The surface this binder covers is a mostly helical patch on an ImmA/IrrE family metallo-endopeptidase from Corynebacterium, a target whose sequence here may be only one domain of the protein. Greasy and aromatic side chains make up much of the patch, with several lysines and arginines and a glutamate among them. The binder is a 70-residue minibinder. Every structure and every outcome below is computed by a structure prediction model, and none has been tested at the bench.

Target sequence: MLVWQAARKCATEVRENYGLSTPVDLQQLCEQLGISVWIGDLKGASGLILKEPGKDPDIYLERTDSHTRQRFTLAHELGHYFERLESSDDEYSFRDEGTFREERSNKYGLMEFYADEFAGELLMPEEEFLECYDNHGITGAASHFRVSPSAVKKRKERLEKSRIAQGEK
Starting binder sequence: MTVDEALELLRENLGDDAESTFIFALYLLGDDEEIAEIIEELFSKYARSGNNDPEKAYEDLEEAIEKLEQ

Folding the sequences together gives this model.
Amino acid sequence: MLVWQAARKCATEVRENYGLSTPVDLQQLCEQLGISVWIGDLKGASGLILKEPGKDPDIYLERTDSHTRQRFTLAHELGHYFERLESSDDEYSFRDEGTFREERSNKYGLMEFYADEFAGELLMPEEEFLECYDNHGITGAASHFRVSPSAVKKRKERLEKSRIAQGEK
Amino acid sequence: MTVDEALELLRENLGDDAESTFIFALYLLGDDEEIAEIIEELFSKYARSGNNDPEKAYEDLEEAIEKLEQ
């Protein structure tokens, strides 16, 4: 299964398991997961997640980011959380020596790709997104999903590319 | 889909930046562990250098994949 397929499947399951509907209430989801969300000065990062063995995770969001950017960043960090849960070893998700954080040096590897694909599907499920986009355009979709217009544009482009990768066969 | 077919699709559908090239490559070829590592390494190189040229990104990726398959 391709990384992006796994991420989208996981997001679909999370929506089902936690009774989520558009626009997704990420605060409620975090409460159900036992995840605390903090706003602060992240010195150049948009977000990070910290998980220690035996403790509940903390997610940090950059205070100067817009509300829609903070929202997408939160969904992205939850993608890291669920990816680590789906791996075979909960201890690996967070460093045994202490705190774990998603570092800028891993900016675009497969884990970042997974997290972005997870966030996109969690907030903007493919079928619902395409219907909304076709009927109401970028502005209508941004309002409906509570994401930025740029996030809508990127989602549309990514769905088109994933369709080429699958549907051209 | 063959690697050659995937590379042709990638070239025909280049976006505006190097990021879009590497992302599309992940959709097409990201199930091959060795190719995925090449994509990740090149993407990091472009991010560090600030090079944003989608065609150059494609050419570098194509070249690296060809060397892998030799």
């Amino acid at each position: 299964m391709l990384v992006w397929q796994a991420a989208r499947k996981c997001a679909t399951e999370v929506r089902e398991n936690y009774g989520l509907s558009t626009p997704v209430d990420l605060q409620q989801l975090c409460e159900q997961l036992g995840i605390s969300v903090w706003i602060g000065d992240l010195k150049g990062a948009s977000g990070l997640i910290l998980k220690e063995p035996g403790k509940d995770p903390d997610i940090y969001l950059e205070r100067t980011d817009s509300h829609t950017r903070q929202r997408f960043t939160l969904a992205h960090e939850l993608g890291h959380y669920f990816e680590r849960l789906e791996s075979s070893d909960d201890e690996y998700s967070f460093r045994d020596e202490g705190t774990f954080r998603e570092e800028r040096s891993n900016k675009y590897g497969l884990m970042e790709f997974y997290a972005d694909e997870f966030a996109g599907e969690l907030l903007m499920p493919e079928e619902e997104f395409l219907e909304c986009y076709d009927n109401h355009g970028i502005t209508g979709a941004a309002s409906h999903f509570r994401v930025s217009p740029s996030a809508v544009k990127k989602r549309k482009e990514r769905l088109e590319k994933s369709r080429i990768a699958q549907g051209e066969k | 889909m063959t690697v050659d077919e995937a590379l042709e699709l990638l070239r025909e559908n280049l976006g505006d930046d190097a990021e879009s090239t590497f992302i599309f490559a992940l959709y097409l070829l990201g199930d091959d562990e060795e190719i995925a590592e090449i994509i990740e390494e090149l993407f990091s190189k472009y991010a560090r250098s600030g090079n944003n040229d989608p065609e150059k990104a494609y050419e570098d990726l194509e070249e690296a994949i060809e060397k892998l398959e030799q």

The starting binder is the first baseline. Its helix 2 supplies most of the modelled contact: Tyr27 sits among the target's Trp4, Phe113, Glu117, Arg158, Lys161 and Ser162, and hydrogen-bonds to Glu117. Phe24 rests on Lys161 and Ile164, Leu26 on Phe113, and Leu28 on Ala165. From helix 1, Leu9 touches Ile164. From helix 3, Ala36 meets Leu110, Glu40 lies against Gly109 and hydrogen-bonds to the backbone of Leu110, and Phe43 meets Tyr108.

The first candidate carries L9K, on binder helix 1. Carrying L9K, the complex with the target is predicted to be more stable than the baseline. Leu9 packs against the target's Ile164, while Lys9 makes only marginal contact with it. The lost contact cannot explain the gain; perhaps a charged side chain simply suits a position exposed to water better than a greasy one. L9K joins the baseline.

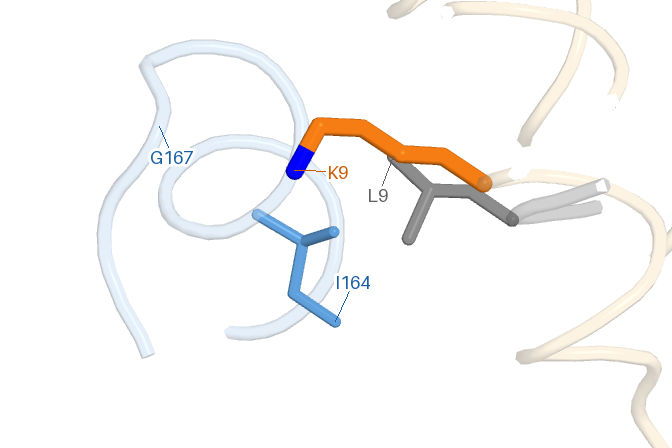
Close-up of L9K near Ile164 and Gly167 of the target, with the old side chain gray, the new one orange and the target's residues blue. Only one of the repeated predictions is pictured each time, with dashes for its possible hydrogen bonds; some don't hold up in repeat predictions, and the text doesn't count them.

The next candidate pairs F24L with Y27G, both on helix 2. Carrying the two mutations, the binder is probably a much weaker binder than the baseline. In the baseline, Phe24 covers Lys161 and Ile164, and Tyr27 fills its pocket of target residues, with its backbone also hydrogen-bonding to Trp4. With both changed, the model finds no placement it trusts, so there are no new contacts to read. Glycine has no side chain to replace the tyrosine's, which may matter most, but the pair does not separate the two effects. The baseline stays.

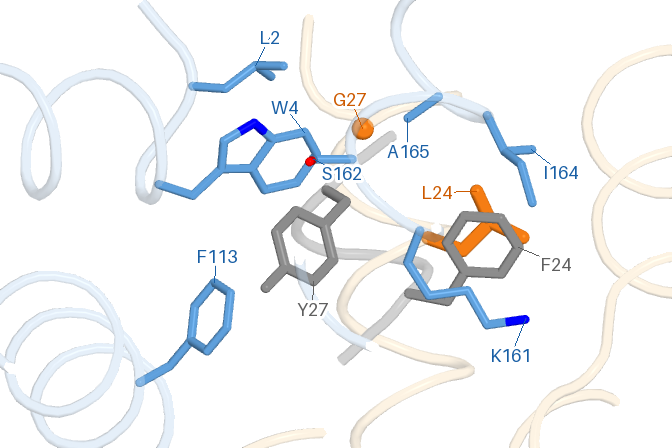
Close-up of Y27G and F24L, with target residues Leu2, Trp4, Phe113, Lys161, Ser162, Ile164 and Ala165.

Another candidate combines F24D on helix 2 with E40R on helix 3. The predicted effect of F24D and E40R on binding is strongly negative. Asp24 gains a salt bridge with the target's Lys161 but gives up the greasy contact with Ile164. Arg40 still lies against Gly109, but it loses the hydrogen bond to the backbone of Leu110 and brings its positive charge near Lys107. Repulsion between those like charges may contribute, though the loss cannot be assigned to either mutation. New contacts from Lys9 to the backbone of Ile164 and from Ile23 to Lys161 do not rescue the candidate, and the baseline is unchanged.

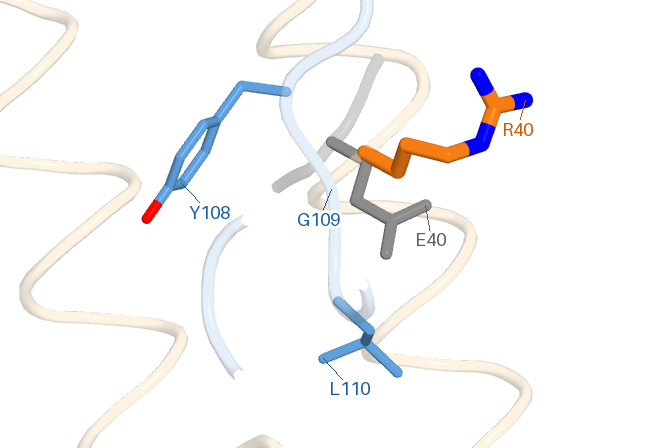
Close-up of E40R, with target residues Tyr108, Gly109 and Leu110.

F24P changes the same helix 2 position alone. For the binder in complex with the target, F24P is predicted to be a strongly affinity-reducing change. Phe24 starts out against Lys161 and Ile164; with Pro24, the model no longer gives a trustworthy placement. Proline tends to disrupt a helix, so the damage may reach beyond this one side chain to the neighbors that helix 2 presents. The mutation is dropped.

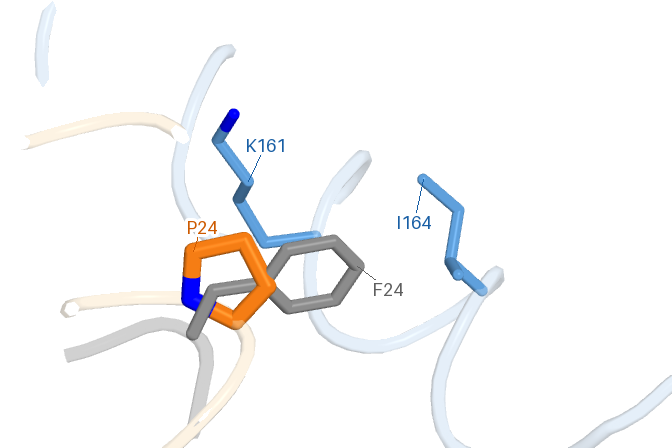
Close-up of F24P, with target residues Lys161 and Ile164.

The following candidate joins K9R on helix 1 to E40N on helix 3. Carrying K9R and E40N, the complex is predicted to be far less stable than the baseline. Arg9 gains a hydrogen bond to the backbone of Ala165. Asn40 keeps its contact with Gly109 but exchanges the hydrogen bond to the backbone of Leu110 for one to the backbone of Asn106. Nearby, Glu37 and Glu41 pick up contacts with Asn106, while Ile23 and Phe43 both lose Tyr108. Losing greasy contact at Tyr108 may outweigh the new polar contacts, but which mutation is responsible stays open. Neither is kept.

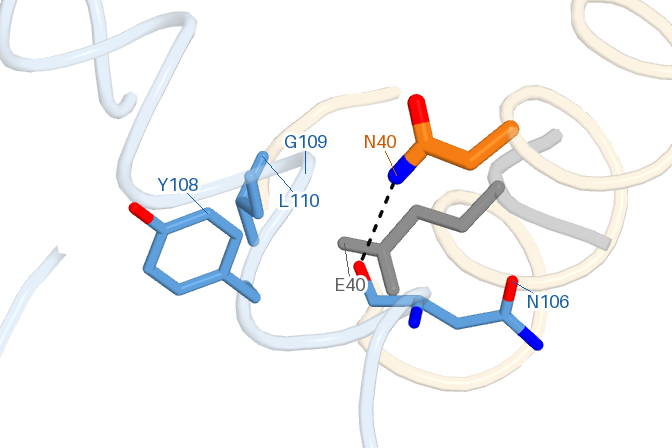
Close-up of E40N, with target residues Asn106, Tyr108, Gly109 and Leu110.

L26F is a helix 2 mutation facing the target's middle helix and the loop before it. Carrying L26F, the binder is probably a stronger binder than the baseline. Leu26 touches only Phe113, whereas Phe26 reaches Tyr108, Gly109, Leu110 and Phe113. The larger aromatic ring plausibly covers more of this greasy surface. The change has a cost, as Glu40 no longer hydrogen-bonds to the backbone of Leu110, but the prediction favors the exchange. L26F enters the baseline beside L9K.

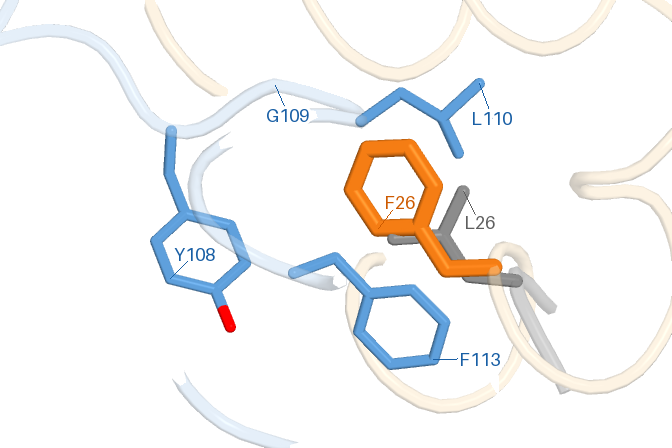
Close-up of L26F, with target residues Tyr108, Gly109, Leu110 and Phe113.

Next come L28I, at the end of helix 2, and F43W, on helix 3. The predicted effect of L28I and F43W together on binding is strongly negative. The listed contacts barely register it: Ile28 still packs on Ala165, as Leu28 does, and Trp43 still packs on Tyr108, as Phe43 does. The contacts therefore do not explain the drop, and the pair alone cannot say which mutation causes it. The baseline stands.

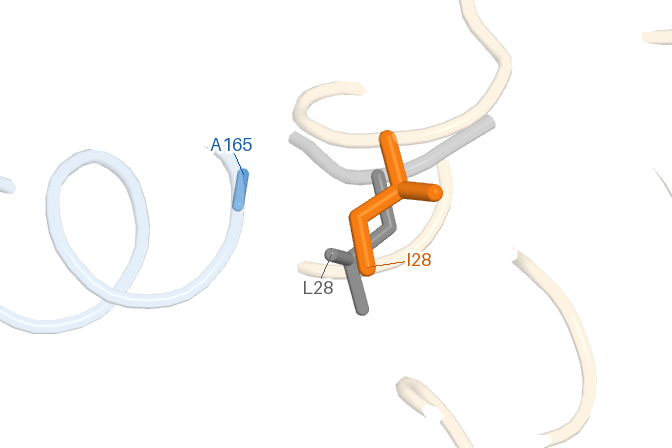
Close-up of L28I, with target residue Ala165.

F43W is then tried by itself. For the binder in complex with the target, F43W is predicted to be an affinity-reducing change, a plain loss rather than a large one. Trp43 keeps the contact with Tyr108, but Phe26 loses its own contact with that residue. Tryptophan is bulkier than phenylalanine, so it may crowd the space the two rings share around Tyr108. F43W is harmful on its own, yet less so than in the pair with L28I. Phe43 remains.

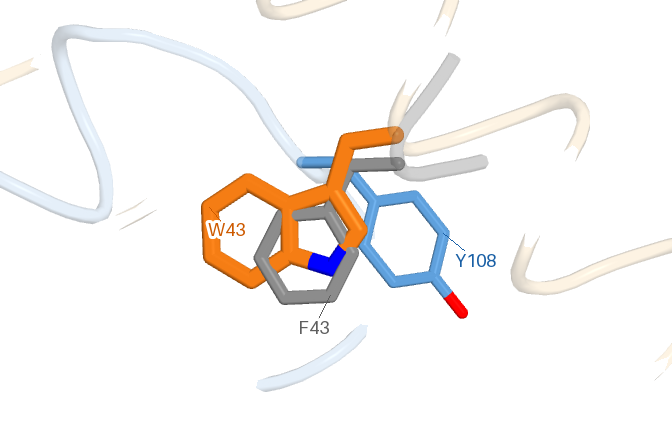
Close-up of F43W, with target residue Tyr108.

F26M revisits the position on helix 2 that now holds phenylalanine. Carrying F26M, the complex is predicted to be far less stable than the baseline. Phe26 touches Tyr108, Gly109, Leu110 and Phe113; Met26 keeps only Gly109 and Phe113. Methionine is greasy but not aromatic, and its narrower chain may cover this surface less well than a flat ring. Phe26 stays.

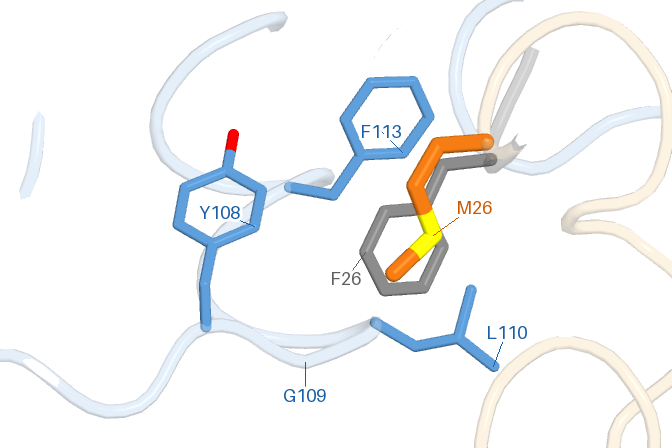
Close-up of F26M, with target residues Tyr108, Gly109, Leu110 and Phe113.

F26V returns to that position together with A36M on helix 3. Carrying both, the binder is probably a much weaker binder than the baseline. Val26 holds on to Phe113 alone out of the four residues Phe26 touches. Met36 still packs on Leu110, as Ala36 does, and Ile23 gains Phe113. Valine's small side chain may leave much of the surface uncovered, but A36M could share the blame. Neither mutation is retained.

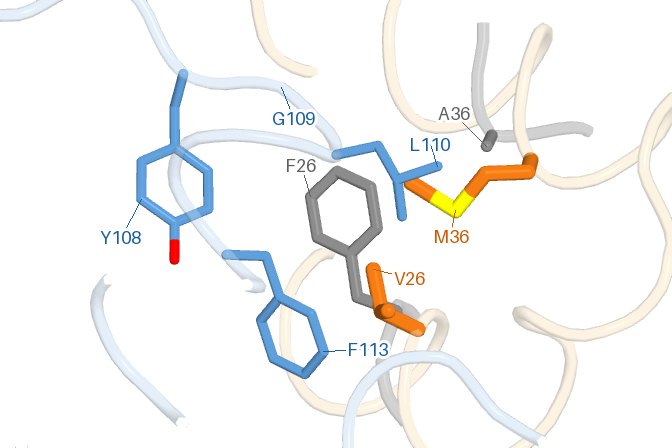
Close-up of F26V and A36M, with target residues Tyr108, Gly109, Leu110 and Phe113.

G30Y puts a large side chain in the loop after helix 2. The predicted effect of G30Y on binding is strongly negative. Gly30 makes only slight contact with Val3 and Leu110. Tyr30 packs on Leu2, Val3, Trp4, Leu110 and Phe113, hydrogen-bonds to the backbone of Val3 and Trp4, and Glu40 regains its hydrogen bond to the backbone of Leu110. By contacts alone this should help. Glycine is unusually flexible, so the loop may need a freedom that tyrosine removes, but the contacts themselves do not account for the result. Gly30 stays.

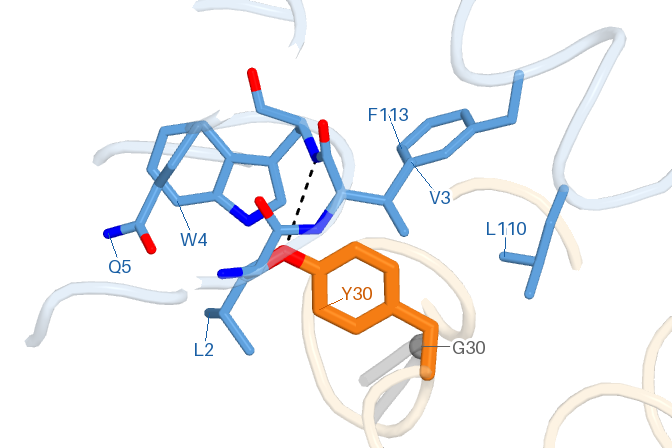
Close-up of G30Y, with target residues Leu2, Val3, Trp4, Gln5, Leu110 and Phe113.

Y27W exchanges one large aromatic residue for another at the center of helix 2's contact. For the binder in complex with the target, Y27W is predicted to be a strongly affinity-reducing change. Tyr27 packs on six target residues and hydrogen-bonds to Glu117; with Trp27, the model gives no reliable placement. Tryptophan is larger and lacks tyrosine's hydroxyl group, and either difference may be enough to upset a close fit. Tyr27 is kept.

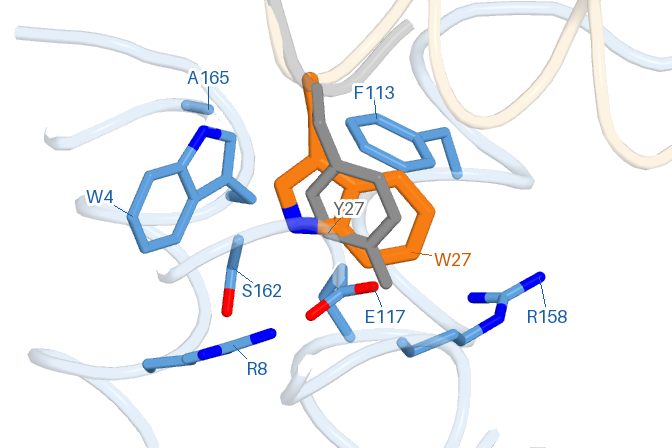
Close-up of Y27W, with target residues Trp4, Arg8, Phe113, Glu117, Arg158, Ser162 and Ala165.

E40L replaces a charged helix 3 residue with a greasy one. Carrying E40L, the complex is predicted to be far less stable than the baseline. Glu40 lies against Gly109, while Leu40 packs on Leu110 instead. The whole binder shifts on the target: Ile23 and Phe43 lose Tyr108, and Phe26 loses Gly109. Leucine also removes a negative charge from the neighborhood of Lys107, which may be part of the cause. Glu40 remains.

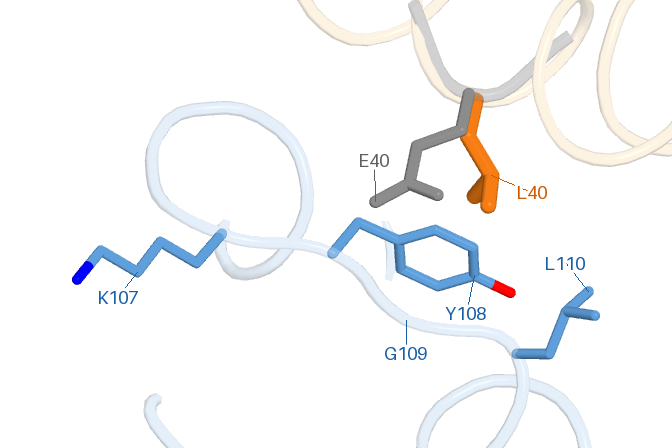
Close-up of E40L, with target residues Lys107, Tyr108, Gly109 and Leu110.

Another candidate brings F24L and L28I together on helix 2. Carrying the two, the binder is probably a stronger binder than the baseline. Leu24 keeps both of Phe24's contacts, Lys161 and Ile164, and Ile28 keeps Leu28's contact with Ala165. Since the contacts match, they do not explain the gain, nor do they show which mutation supplies it. What they do suggest is that a smaller greasy side chain can still cover this part of the target. Both mutations enter the baseline.

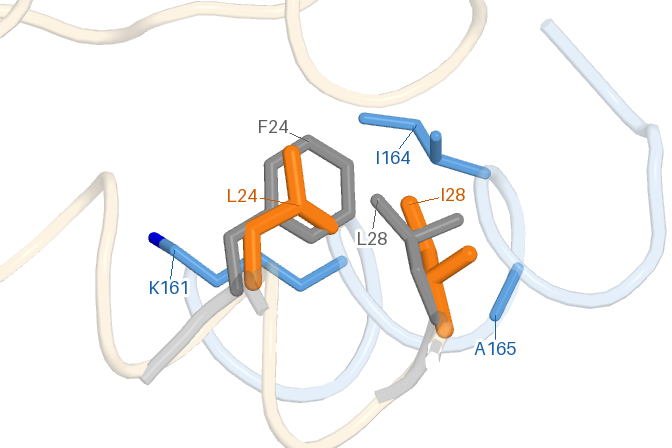
Close-up of F24L and L28I, with target residues Lys161, Ile164 and Ala165.

N13I makes a helix 1 position greasy. The predicted effect of N13I on binding is strongly negative. Ile13 packs on Ile164 just as Asn13 does, but Leu24 loses its contact with that same residue. Ser44 gains a hydrogen bond to the backbone of Asn106, which does not compensate. The branched isoleucine may compete with Leu24 for room at Ile164. Asn13 stays.

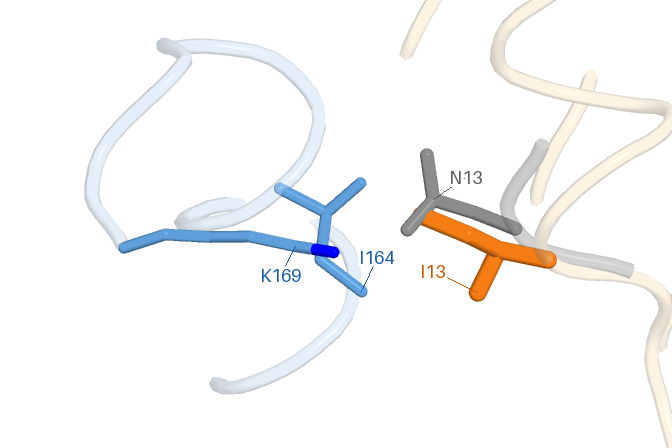
Close-up of N13I, with target residues Ile164 and Lys169.

E12I changes the neighboring helix 1 residue. For the binder in complex with the target, E12I is predicted to be an affinity-neutral change. Glu12 only grazes Lys169, and Ile12 makes no lasting contact with the target. So little touches here to begin with that there may be little to lose, even though glutamate and lysine carry opposite charges. The mutation is not carried forward.

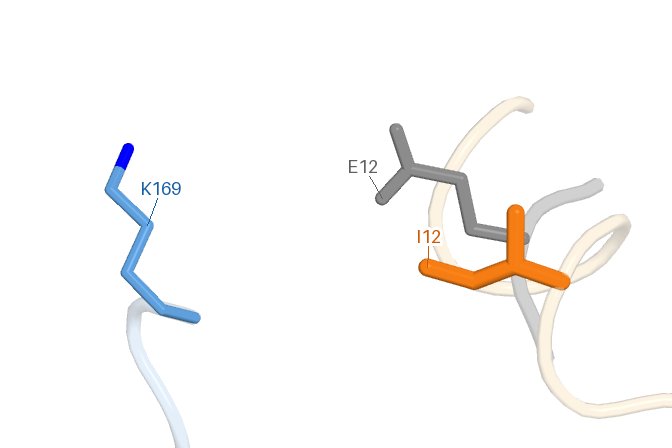
Close-up of E12I, with target residue Lys169.

The best design is therefore the baseline carrying L9K, L26F, F24L and L28I, and it is predicted to bind far better than the starting binder. The model is confident in its placement.

Final binder sequence: MTVDEALEKLRENLGDDAESTFILAFYILGDDEEIAEIIEELFSKYARSGNNDPEKAYEDLEEAIEKLEQ

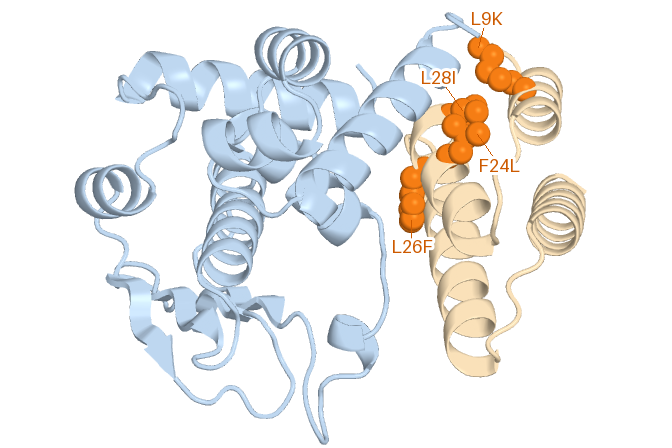
The whole final complex, with the target pale blue, the binder pale orange and the side chains that differ from the start shown as orange spheres.

What this target wants, as far as the predictions go, is a helix 2 that presents a well-fitted greasy and aromatic face. Position 27 favors tyrosine, which packs among Trp4, Phe113 and Lys161 and hydrogen-bonds to Glu117; tryptophan fails there alone, and glycine fails in a pair. Position 26 favors phenylalanine over leucine and methionine across Tyr108, Leu110 and Phe113, and valine also does badly, though only tested beside A36M. Position 24 needs a greasy side chain over Lys161 and Ile164. Leucine serves well there in company with L28I, proline is strongly disfavored, and aspartate appears only in a losing pair. Position 28 accepts isoleucine against Ala165, with its own contribution unresolved.

Around that face, restraint is favored. Phenylalanine suits position 43 against Tyr108 better than tryptophan. Glutamate is the best choice tried at position 40, near Gly109 and Lys107: leucine loses clearly, while arginine and asparagine lose only in pairs. On helix 1, lysine is preferred to leucine at position 9, asparagine to isoleucine at position 13, and position 12 seems to matter little. Glycine belongs at position 30 in the loop. The broader caution comes from G30Y and N13I: extra or preserved contacts do not guarantee a better prediction, so a new side chain should be judged by what it does to its neighbors and to the binder's backbone as well as by what it touches.